Interviewer: The target is the MaoC-like domain-containing protein, with this sequence: MKFADLRAGMVITGGPLQVTEAEILEFARKFDPQWFHTDVQRAAEGRWGGLIASGWHTCALAMRMAVDAILHDSESFGSPGLGEVSWRVPVRPGDTLTLHARVQGARVSASRNDLGIVNWAWVVDNQHGETVLELDATSLFDLSGDS
The starting antibody has this heavy-chain and light-chain variable sequence: VH: QVQLQQSDAELVKPGASVKISCKASGYPFTYSQMHWAKQKPEQGLEWIGYIYPYIDEIKYNEKFKGKATLTADKSSSTAYMQLNSLTSEDSAVYFCKRGATGHWGQGTTLTVSS VL: DIQMTQSPASLSVSVGETVTITCRASENVVGRLAWYQQKQGKSPQLLVYAASILADGVPSRFSGSGSGTQYSLKINSLQSEDFGSYYCQHYDGRSHTFGGGTRLEIK

In silico complex, binder last:
């Protein structure tokens, strides 16, 4: 989608995206090698009752769904950050995830006419309609090619 | 395999209370939301609320605050809904369900009769 | 609370026909919408979640669509086992309103 396609109140859905045990282990071994993300047997006996994905992996999965649904072939060129990020229900091997993105606002920067700014809320649900992730995001769009 | 086994049908008098149970198996009960819904005969469904046992989070539909009380026993993987100050309007089938869209229990019929 | 207006309330159709049931939300529900089938005396069974994703084991003749405030469930080539009641539901963690239902009767 292009910046011009994005307006306040607009909703974009991403996914479905299935998460496998192998993917959870691969991410966690590299980036969050805590035992409840990497040791299947120990995780099964732990407080989570089984292996769960890193919360950072869940953010990466949200970003992948957003890229596939929205940002691929767009003028997107980065983000200054996230607002609140909340991990709710854990992500487990075999879960199917969906992204539900609501555009809160889209504007051209007051000081830079070549800079588009989009504020949005992202919610990721599992196949049971339970929220696994909520976040606020800001995305930057390069409008210098618009004439 | 996910299974939700609810307690048996209840026949009670107006003004009484009842506690409906929902025993869960086949999924991580503590780390999932348990929802409850009401269905009157030949009518639609109403959402009552949920409990998320891991953090003791409880949300109610405003219509059911004071009417319903949700609890959970993590050690037995059993959710409970208590209904208070019963009237004939509380006569319905009550369902537990995993998550907002998940598996449904078989239902518990409540009949409030004078 | 978000109101869900479901139509039609009842429908009498023949096996092999295509059926569309609609659900209108009073507010944007962000595609967080499910469809259920309920046979007489049974619990509801999930057909579709996230507006368009078929639940495991649901025949491909069922499909969900829509966005914003307008959603539809379509049944292609209706089978005799498809009769019963159908409900939509939105879900957002705070409000979980069901539609009033559609009774589907085989002619």
């Amino acid at each position: 989608m292009k910046f011009a396609d994005l307006r306040a109140g607009m909703v974009i859905t991403g996914g479905p995206l299935q998460v496998t045990e192998a993917e959870i282990l691969e991410f966690a071994r590299k980036f969050d090698p805590q035992w409840f993300h990497t040791d299947v047997q120990r995780a099964a006996e732990g407080r989570w009752g089984g292996l769960i994905a890193s919360g950072w992996h869940t953010c990466a999965l949200a970003m992948r769904m957003a890229v596939d649904a929205i940002l691929h072939d767009s003028e997107s060129f980065g983000s200054p950050g996230l607002g609140e990020v909340s991990w709710r229900v854990p992500v487990r091997p075999g879960d199917t995830l969906t992204l539900h993105a609501r555009v809160q606002g889209a504007r051209v920067s007051a000081s830079r006419n070549d800079l588009g700014i989009v504020n949005w809320a992202w919610v990721v649900d599992n196949q049971h309609g339970e929220t696994v992730l909520e976040l606020d995001a800001t995305s930057l769009f390069d409008l210098s090619g618009d004439s | 395999q996910v299974q939700l086994q609810q307690s048996d049908a209840e026949l009670v008098k107006p003004g009484a209370s009842v506690k409906i149970s929902c025993k869960a198996s086949g999924y991580p009960f503590t780390y999932s939301q348990m929802h409850w819904a009401k269905q009157k005969p030949e009518q639609g469904l109403e959402w009552i609320g949920y409990i998320y046992p891991y953090i003791d989070e409880i949300k109610y539909n405003e219509k059911f605050k004071g009417k319903a009380t949700l609890t959970a026993d993590k050690s037995s993987s059993t959710a409970y809904m208590q209904l208070n100050s019963l009237t004939s309007e509380d006569s319905a089938v009550y369902f537990c369900k995993r998550g907002a869209t998940g598996h449904w229990g078989q239902g518990t019929t409540l009949t409030v009769s004078s | 609370d978000i109101q869900m207006t479901q139509s039609p309330a009842s429908l009498s159709v023949s096996v092999g026909e295509t059926v569309t049931i609609t659900c209108r939300a009073s507010e944007n529900v962000v595609g967080r919408l499910a469809w259920y089938q309920q046979k007489q005396g049974k619990s509801p069974q999930l057909l579709v979640y996230a507006a368009s994703i078929l639940a495991d084991g649901v025949p491909s003749r069922f499909s969900g669509s829509g966005s914003g405030t307008q959603y539809s469930l379509k049944i292609n080539s209706l089978q005799s086992e498809d009769f019963g009641s159908y409900y939509c539901q939105h879900y957002d963690g705070r409000s979980h309103t069901f539609g009033g239902g559609t009774r589907l009767e085989i002619k």
Every structure and every outcome discussed here is computed, with binding judged by how a model scores the interface, and none of it is measured.

Interviewer: Number each chain sequentially as shown, and take heavy-chain I55R, in CDR-H2. Ile55 has no steady contact with the target. If I55R were adopted, would it be worth keeping for binding?

Designer: Yes, predicted binding improves with it, so Arg55 joins the parent. The contacts don't explain why: Arg55 sits close to the target's Arg88, and two positive charges should repel rather than attract.

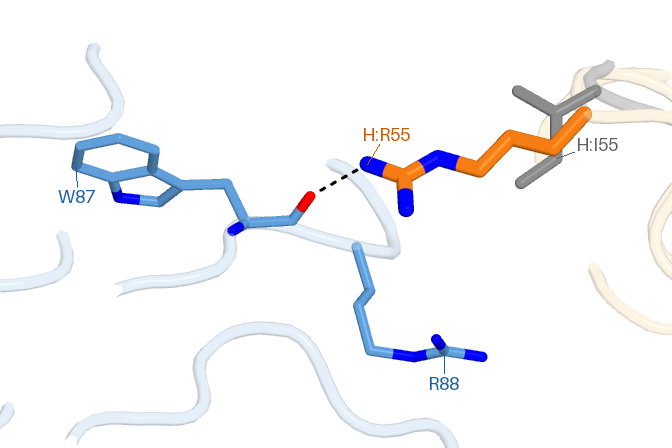
Heavy-chain I55R near target Trp87 and Arg88, with the old side chain in gray, the new one in orange and the target in blue. Dashes in these pictures mark polar contacts in a single prediction; some don't hold up in repeat predictions, and the text doesn't count them.

Interviewer: Next is heavy-chain T30A, in CDR-H1. Thr30 has no steady target contact either. Would the T30A variant be preferred over the parent?

Designer: No; neither is predicted to bind better, so the parent stays. Ala30 makes no steady contact, just as Thr30 made none. The likely reason is that this side chain has little to do with the target.

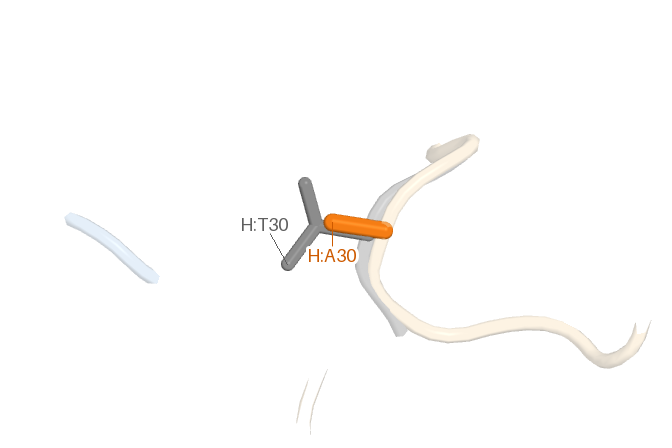
Heavy-chain T30A, with no target residue close enough to be drawn.

Interviewer: Now three heavy-chain changes together, R55Y+G99R+G102S. Arg55 is near the target's Arg88, while Gly99 and Gly102, in CDR-H3, only graze His128, and Gly99 also grazes Glu130. How does the trio change affinity?

Designer: It probably lowers it, and by a large margin; the parent stays. The model finds no reliable placement for this variant, so there are no new contacts to read. Bulk replacing two glycines in CDR-H3 may be part of it, but the trial can't separate the three changes.

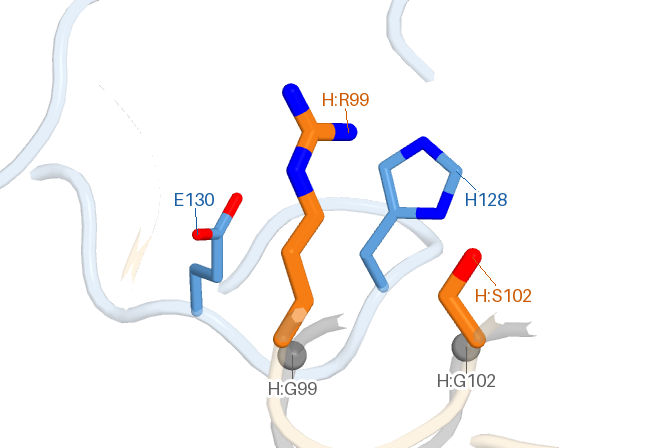
Heavy-chain G99R and G102S beside target His128 and Glu130.

Interviewer: Heavy-chain Y31F, in CDR-H1, removes only a hydroxyl. Tyr31 hydrogen-bonds through its side chain to the backbone of the target's Arg47 and packs against Arg47, Trp48 and Pro90. Predict the consequence for target engagement.

Designer: Probably no change in engagement, so the parent stays. Phe31 gives up the hydrogen bond but still packs against all three residues. I infer that the aromatic ring does most of the work here.

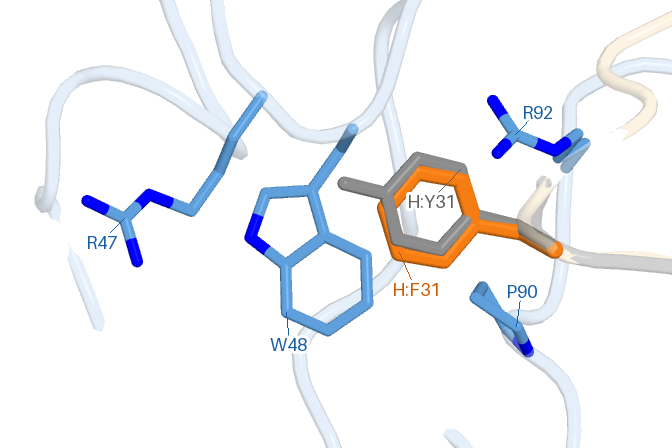
Heavy-chain Y31F against target Arg47, Trp48, Pro90 and Arg92.

Interviewer: The next trial joins heavy-chain T101V+G102T to light-chain G31S. Thr101, in CDR-H3, hydrogen-bonds through its side chain to the backbone of target residues Gln127, His128 and Gly129, and also pairs backbone to backbone with His128. Gly102 grazes His128, and light-chain Gly31, in CDR-L1, grazes Thr13 and His100. In which direction does affinity shift?

Designer: Neither direction; predicted affinity is about unchanged, and the parent stays. Val101 loses the side-chain hydrogen bonds but keeps the backbone pairing and its packing on His128. Thr102 gains a hydrogen bond to His128, and light-chain Ser31 gains one to Thr13. Those gains may offset the loss, though the trial can't show it.

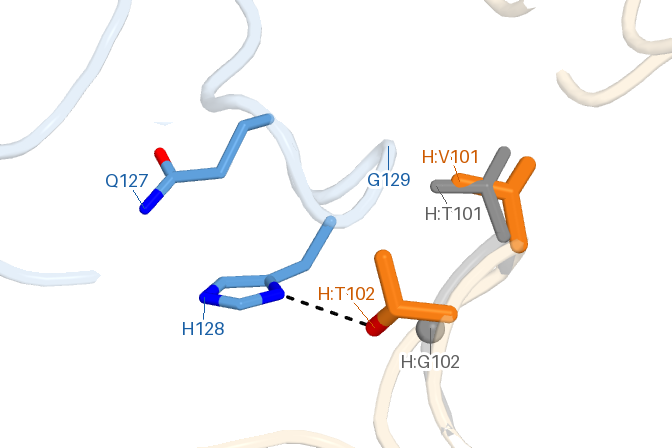
Heavy-chain T101V and G102T along target Gln127, His128 and Gly129.

Interviewer: Light-chain I53V, in CDR-L2, is a small trim. Ile53 packs on the target's Pro16. Would it be worth adopting?

Designer: Not especially; predicted binding barely changes, and the parent stays. Val53 still packs on Pro16. Both side chains are greasy and branched, so the shorter one probably serves about as well.

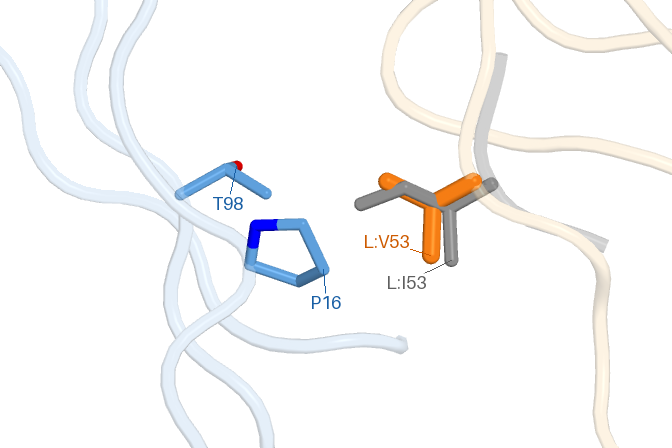
Light-chain I53V near target Pro16 and Thr98.

Interviewer: Back to CDR-H1 for heavy-chain Q33F. Gln33 makes a hydrogen bond from its own backbone to the target's Glu130, and its side chain packs on Glu130. Would the Phe variant be preferred over the parent?

Designer: No; neither is predicted to bind better, so Gln33 stays. Phe33 keeps the backbone hydrogen bond but packs on Val89 instead of Glu130. The likely reading is an even trade, one packing contact for another.

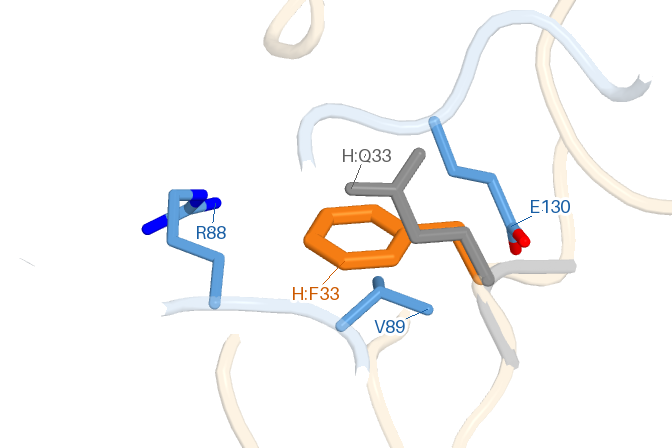
Heavy-chain Q33F among target Arg88, Val89 and Glu130.

Interviewer: Heavy-chain R98S, in CDR-H3, swaps a long charged side chain for a short polar one. Arg98 hydrogen-bonds to the target's His128 and packs on it. How does that change affinity?

Designer: It probably lowers it, so the parent keeps Arg98. Ser98 has no steady contact with the target. It is likely too short to replace what Arg98 does at His128.

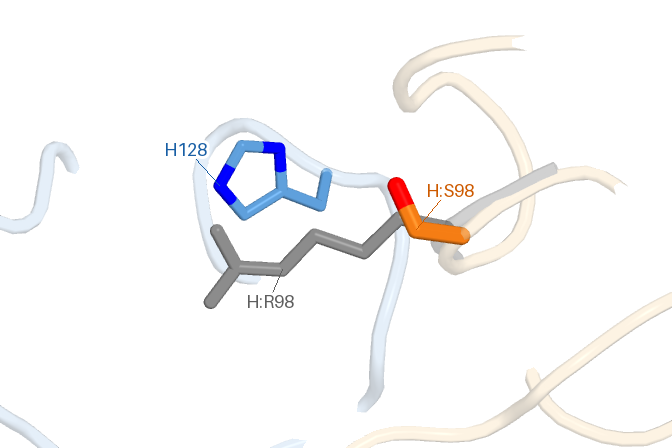
Heavy-chain R98S facing target His128.

Interviewer: Now heavy-chain Y52H+R55V with light-chain R32L. Tyr52, in CDR-H2, hydrogen-bonds to the backbone of the target's Arg88 and packs on Arg88 and Val89. Arg55 lies near Arg88. Light-chain Arg32, in CDR-L1, packs on His100, forms a salt bridge with Asp125 and hydrogen-bonds to Thr131. Predict the consequence for engagement.

Designer: Probably much weaker engagement; the parent stays. The model has no trustworthy placement for this variant, so its contacts can't be read. Losing the positive charge that faces Asp125 is a plausible contributor, but nothing here isolates it.

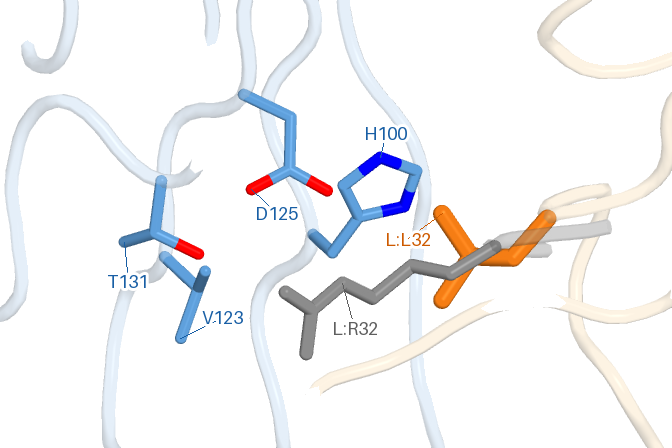
Light-chain R32L near target His100, Val123, Asp125 and Thr131.

Interviewer: Heavy-chain A100I, in CDR-H3, adds bulk. Ala100 pairs backbone to backbone with the target's His128 and packs on Gly129. Which way does affinity shift?

Designer: Downward; affinity is predicted to drop, and Ala100 stays. Yet Ile100 shows the same pairing and the same packing, so the listed contacts don't account for the loss. A tight fit around the larger side chain is only a guess.

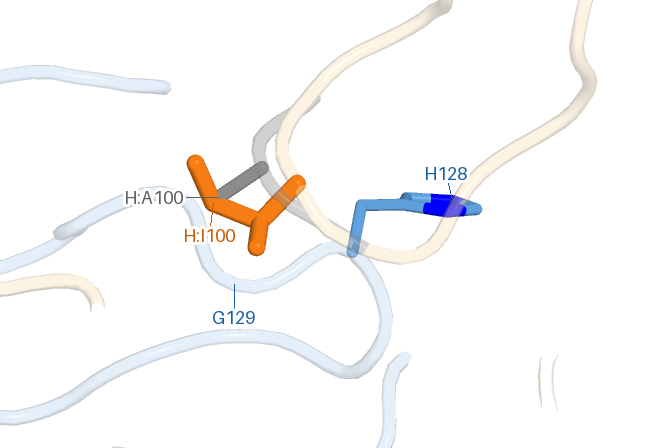
Heavy-chain A100I beside target His128 and Gly129.

Interviewer: Position 33 again, this time heavy-chain Q33K. Gln33 has its backbone hydrogen bond to Glu130 and packs on that same target residue. Would Lys33 be worth keeping?

Designer: No, predicted binding declines with it, and the parent stays. Lys33 keeps the backbone hydrogen bond, but its positive charge now sits near the target's Arg88. Repulsion is the likely reason, though a caution applies: Arg55 also lies near Arg88, and it came in with a predicted gain.

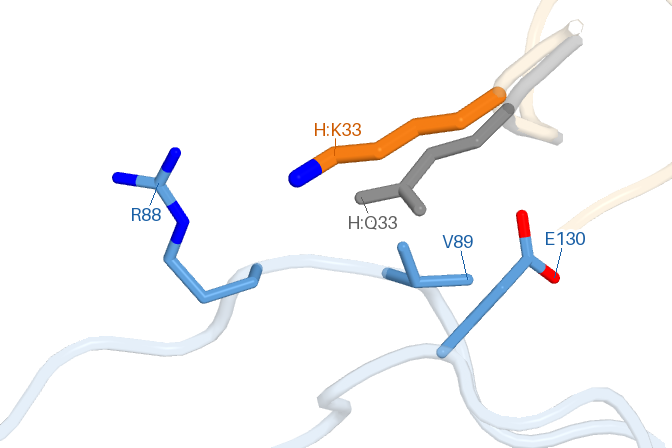
Heavy-chain Q33K close to target Arg88, Val89 and Glu130.

Interviewer: Heavy-chain Y52H now comes alone. Tyr52 holds the backbone of the target's Arg88 with a hydrogen bond and packs on Arg88 and Val89. Would the His variant be preferred over the parent?

Designer: No, the parent is predicted to bind better. His52 only grazes Val89. Nearby, heavy-chain Tyr31 moves its hydrogen bond from the backbone of Arg47 to that of Gly49, and Pro28 stops packing on Arg92. The smaller ring probably can't cover what Tyr52 covers.

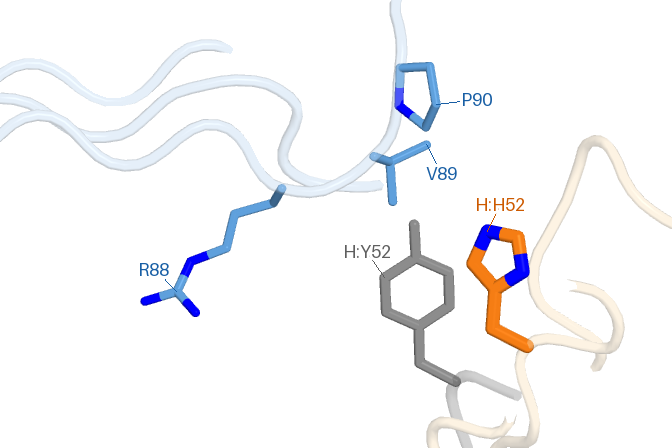
Heavy-chain Y52H near target Arg88, Val89 and Pro90.

Interviewer: The next trial combines heavy-chain Y31W+R98K with light-chain Y91L. Tyr31 bonds to the backbone of Arg47 and packs on Arg47, Trp48 and Pro90; Arg98 bonds to and packs on His128; light-chain Tyr91, in CDR-L3, packs on the target's Gly129. How does this change affinity?

Designer: It probably lowers it, by a large margin, so the parent stays. Trp31 shifts to the backbone of Trp48 and packs on Gly49 and Arg92. Lys98 keeps its hydrogen bond to His128 but not the packing, and Leu91 hardly meets Gly129. The likely reason is lost packing overall, with no way to apportion the blame.

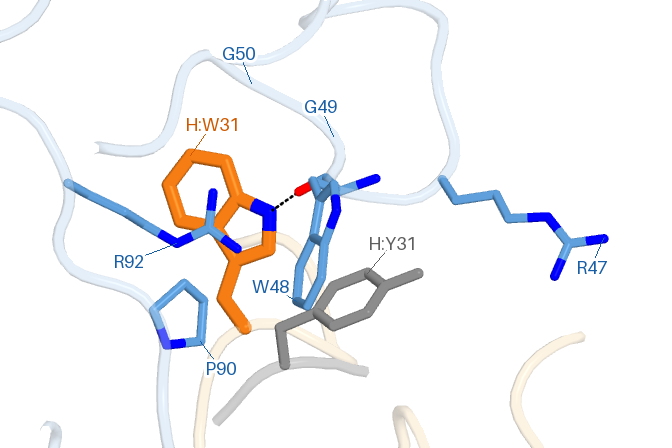
Heavy-chain Y31W among target Arg47, Trp48, Gly49, Gly50, Pro90 and Arg92.

Interviewer: Another trio: heavy-chain T30A+Q33E with light-chain N28R. Thr30 has no steady contact, Gln33 has its backbone hydrogen bond to and packing on Glu130, and light-chain Asn28, in CDR-L1, hydrogen-bonds through its side chain to the backbone of the target's Gly9. Predict the consequence for engagement.

Designer: Probably stronger engagement, so all three changes join Arg55 in the parent. Glu33 forms a salt bridge with the target's Arg88 and keeps the backbone hydrogen bond, despite lying near the like-charged Glu130. Ala30 still makes no steady contact, and light-chain Arg28 merely grazes Gly9. The new salt bridge is the likeliest source of the gain, but Q33E isn't tested alone.

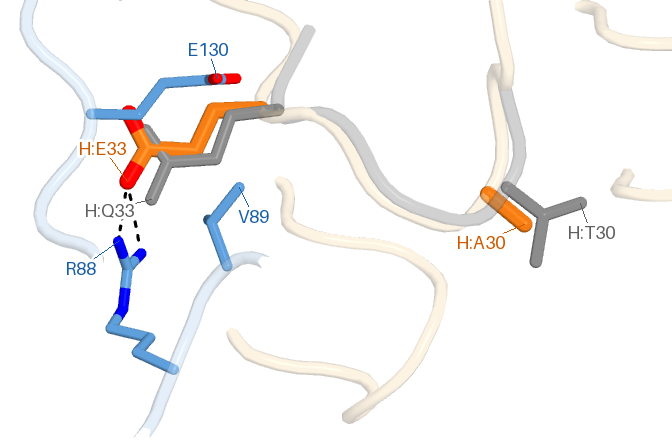
Heavy-chain Q33E and T30A near target Arg88, Val89 and Glu130.

Interviewer: On that new parent, take heavy-chain A100H with light-chain R32L+I53A. Ala100 pairs with His128 and packs on Gly129; light-chain Arg32 packs on His100, bridges to Asp125 and bonds to Thr131; Ile53 packs on Pro16. In which direction does affinity shift?

Designer: Sharply downward, by prediction; the parent stays. His100 keeps Ala100's contacts. Light-chain Leu32 packs on the target's His100 but loses Asp125 and Thr131, and Ala53 no longer reaches Pro16. Losing the salt bridge probably hurts, though its share can't be separated.

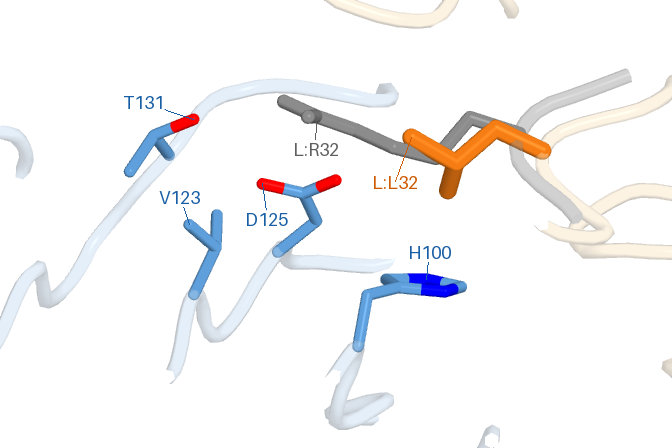
Light-chain R32L near target His100, Val123, Asp125 and Thr131.

Interviewer: Heavy-chain Y52D puts a negative charge where Tyr52 bonds to the backbone of Arg88 and packs on Arg88 and Val89. If adopted, would it be worth keeping?

Designer: No, predicted binding declines with it, and Tyr52 stays. Asp52 makes no steady contact, and the salt bridge between heavy-chain Glu33 and the target's Arg88 disappears too. Asp is probably too small to replace the tyrosine's packing.

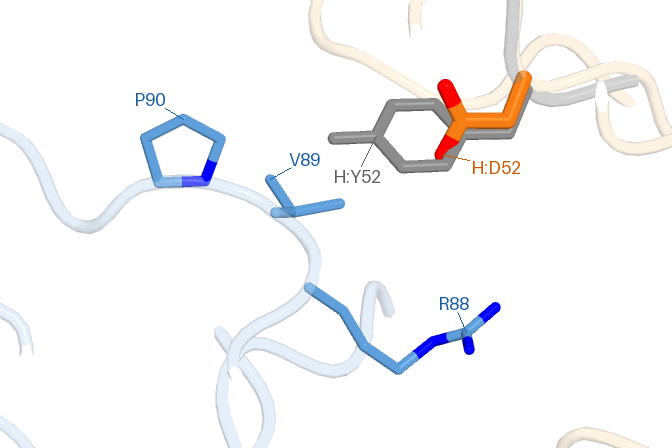
Heavy-chain Y52D near target Arg88, Val89 and Pro90.

Interviewer: Which design stands as the best, then?

Designer: The one carrying heavy-chain T30A+Q33E+I55R and light-chain N28R. It is predicted to bind far better than the starting design. Its sequence: VH: QVQLQQSDAELVKPGASVKISCKASGYPFAYSEMHWAKQKPEQGLEWIGYIYPYRDEIKYNEKFKGKATLTADKSSSTAYMQLNSLTSEDSAVYFCKRGATGHWGQGTTLTVSS VL: DIQMTQSPASLSVSVGETVTITCRASERVVGRLAWYQQKQGKSPQLLVYAASILADGVPSRFSGSGSGTQYSLKINSLQSEDFGSYYCQHYDGRSHTFGGGTRLEIK

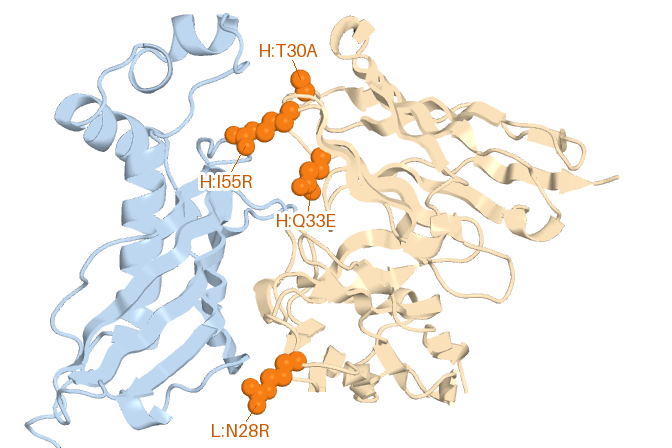
The whole final complex, with the target in pale blue, the binder in pale orange and the changed side chains as orange spheres.

Interviewer: What does this target want from a binder?

Designer: On the heavy chain, the predictions favor Tyr at 52, over Arg88 and Val89; His and Asp both do worse there alone. They favor an aromatic at 31, where Phe matches Tyr, and a long side chain at 98 to engage His128, since Ser falls short. At 33, avoid Lys; Glu looks best, facing Arg88, though it arrived with other changes. Keep 100 small, because Ile does worse. Arg at 55 helps for reasons the contacts don't show, and position 30 seems indifferent.

On the light chain, keep Arg32 opposite Asp125: both trials that remove it fare far worse, though never alone. At 53, a greasy side chain such as Ile or Val suits Pro16. Broadly, the predictions favor acidic groups that reach Arg88 and aromatic packing beside it, and they warn against trading away large contact residues for small ones.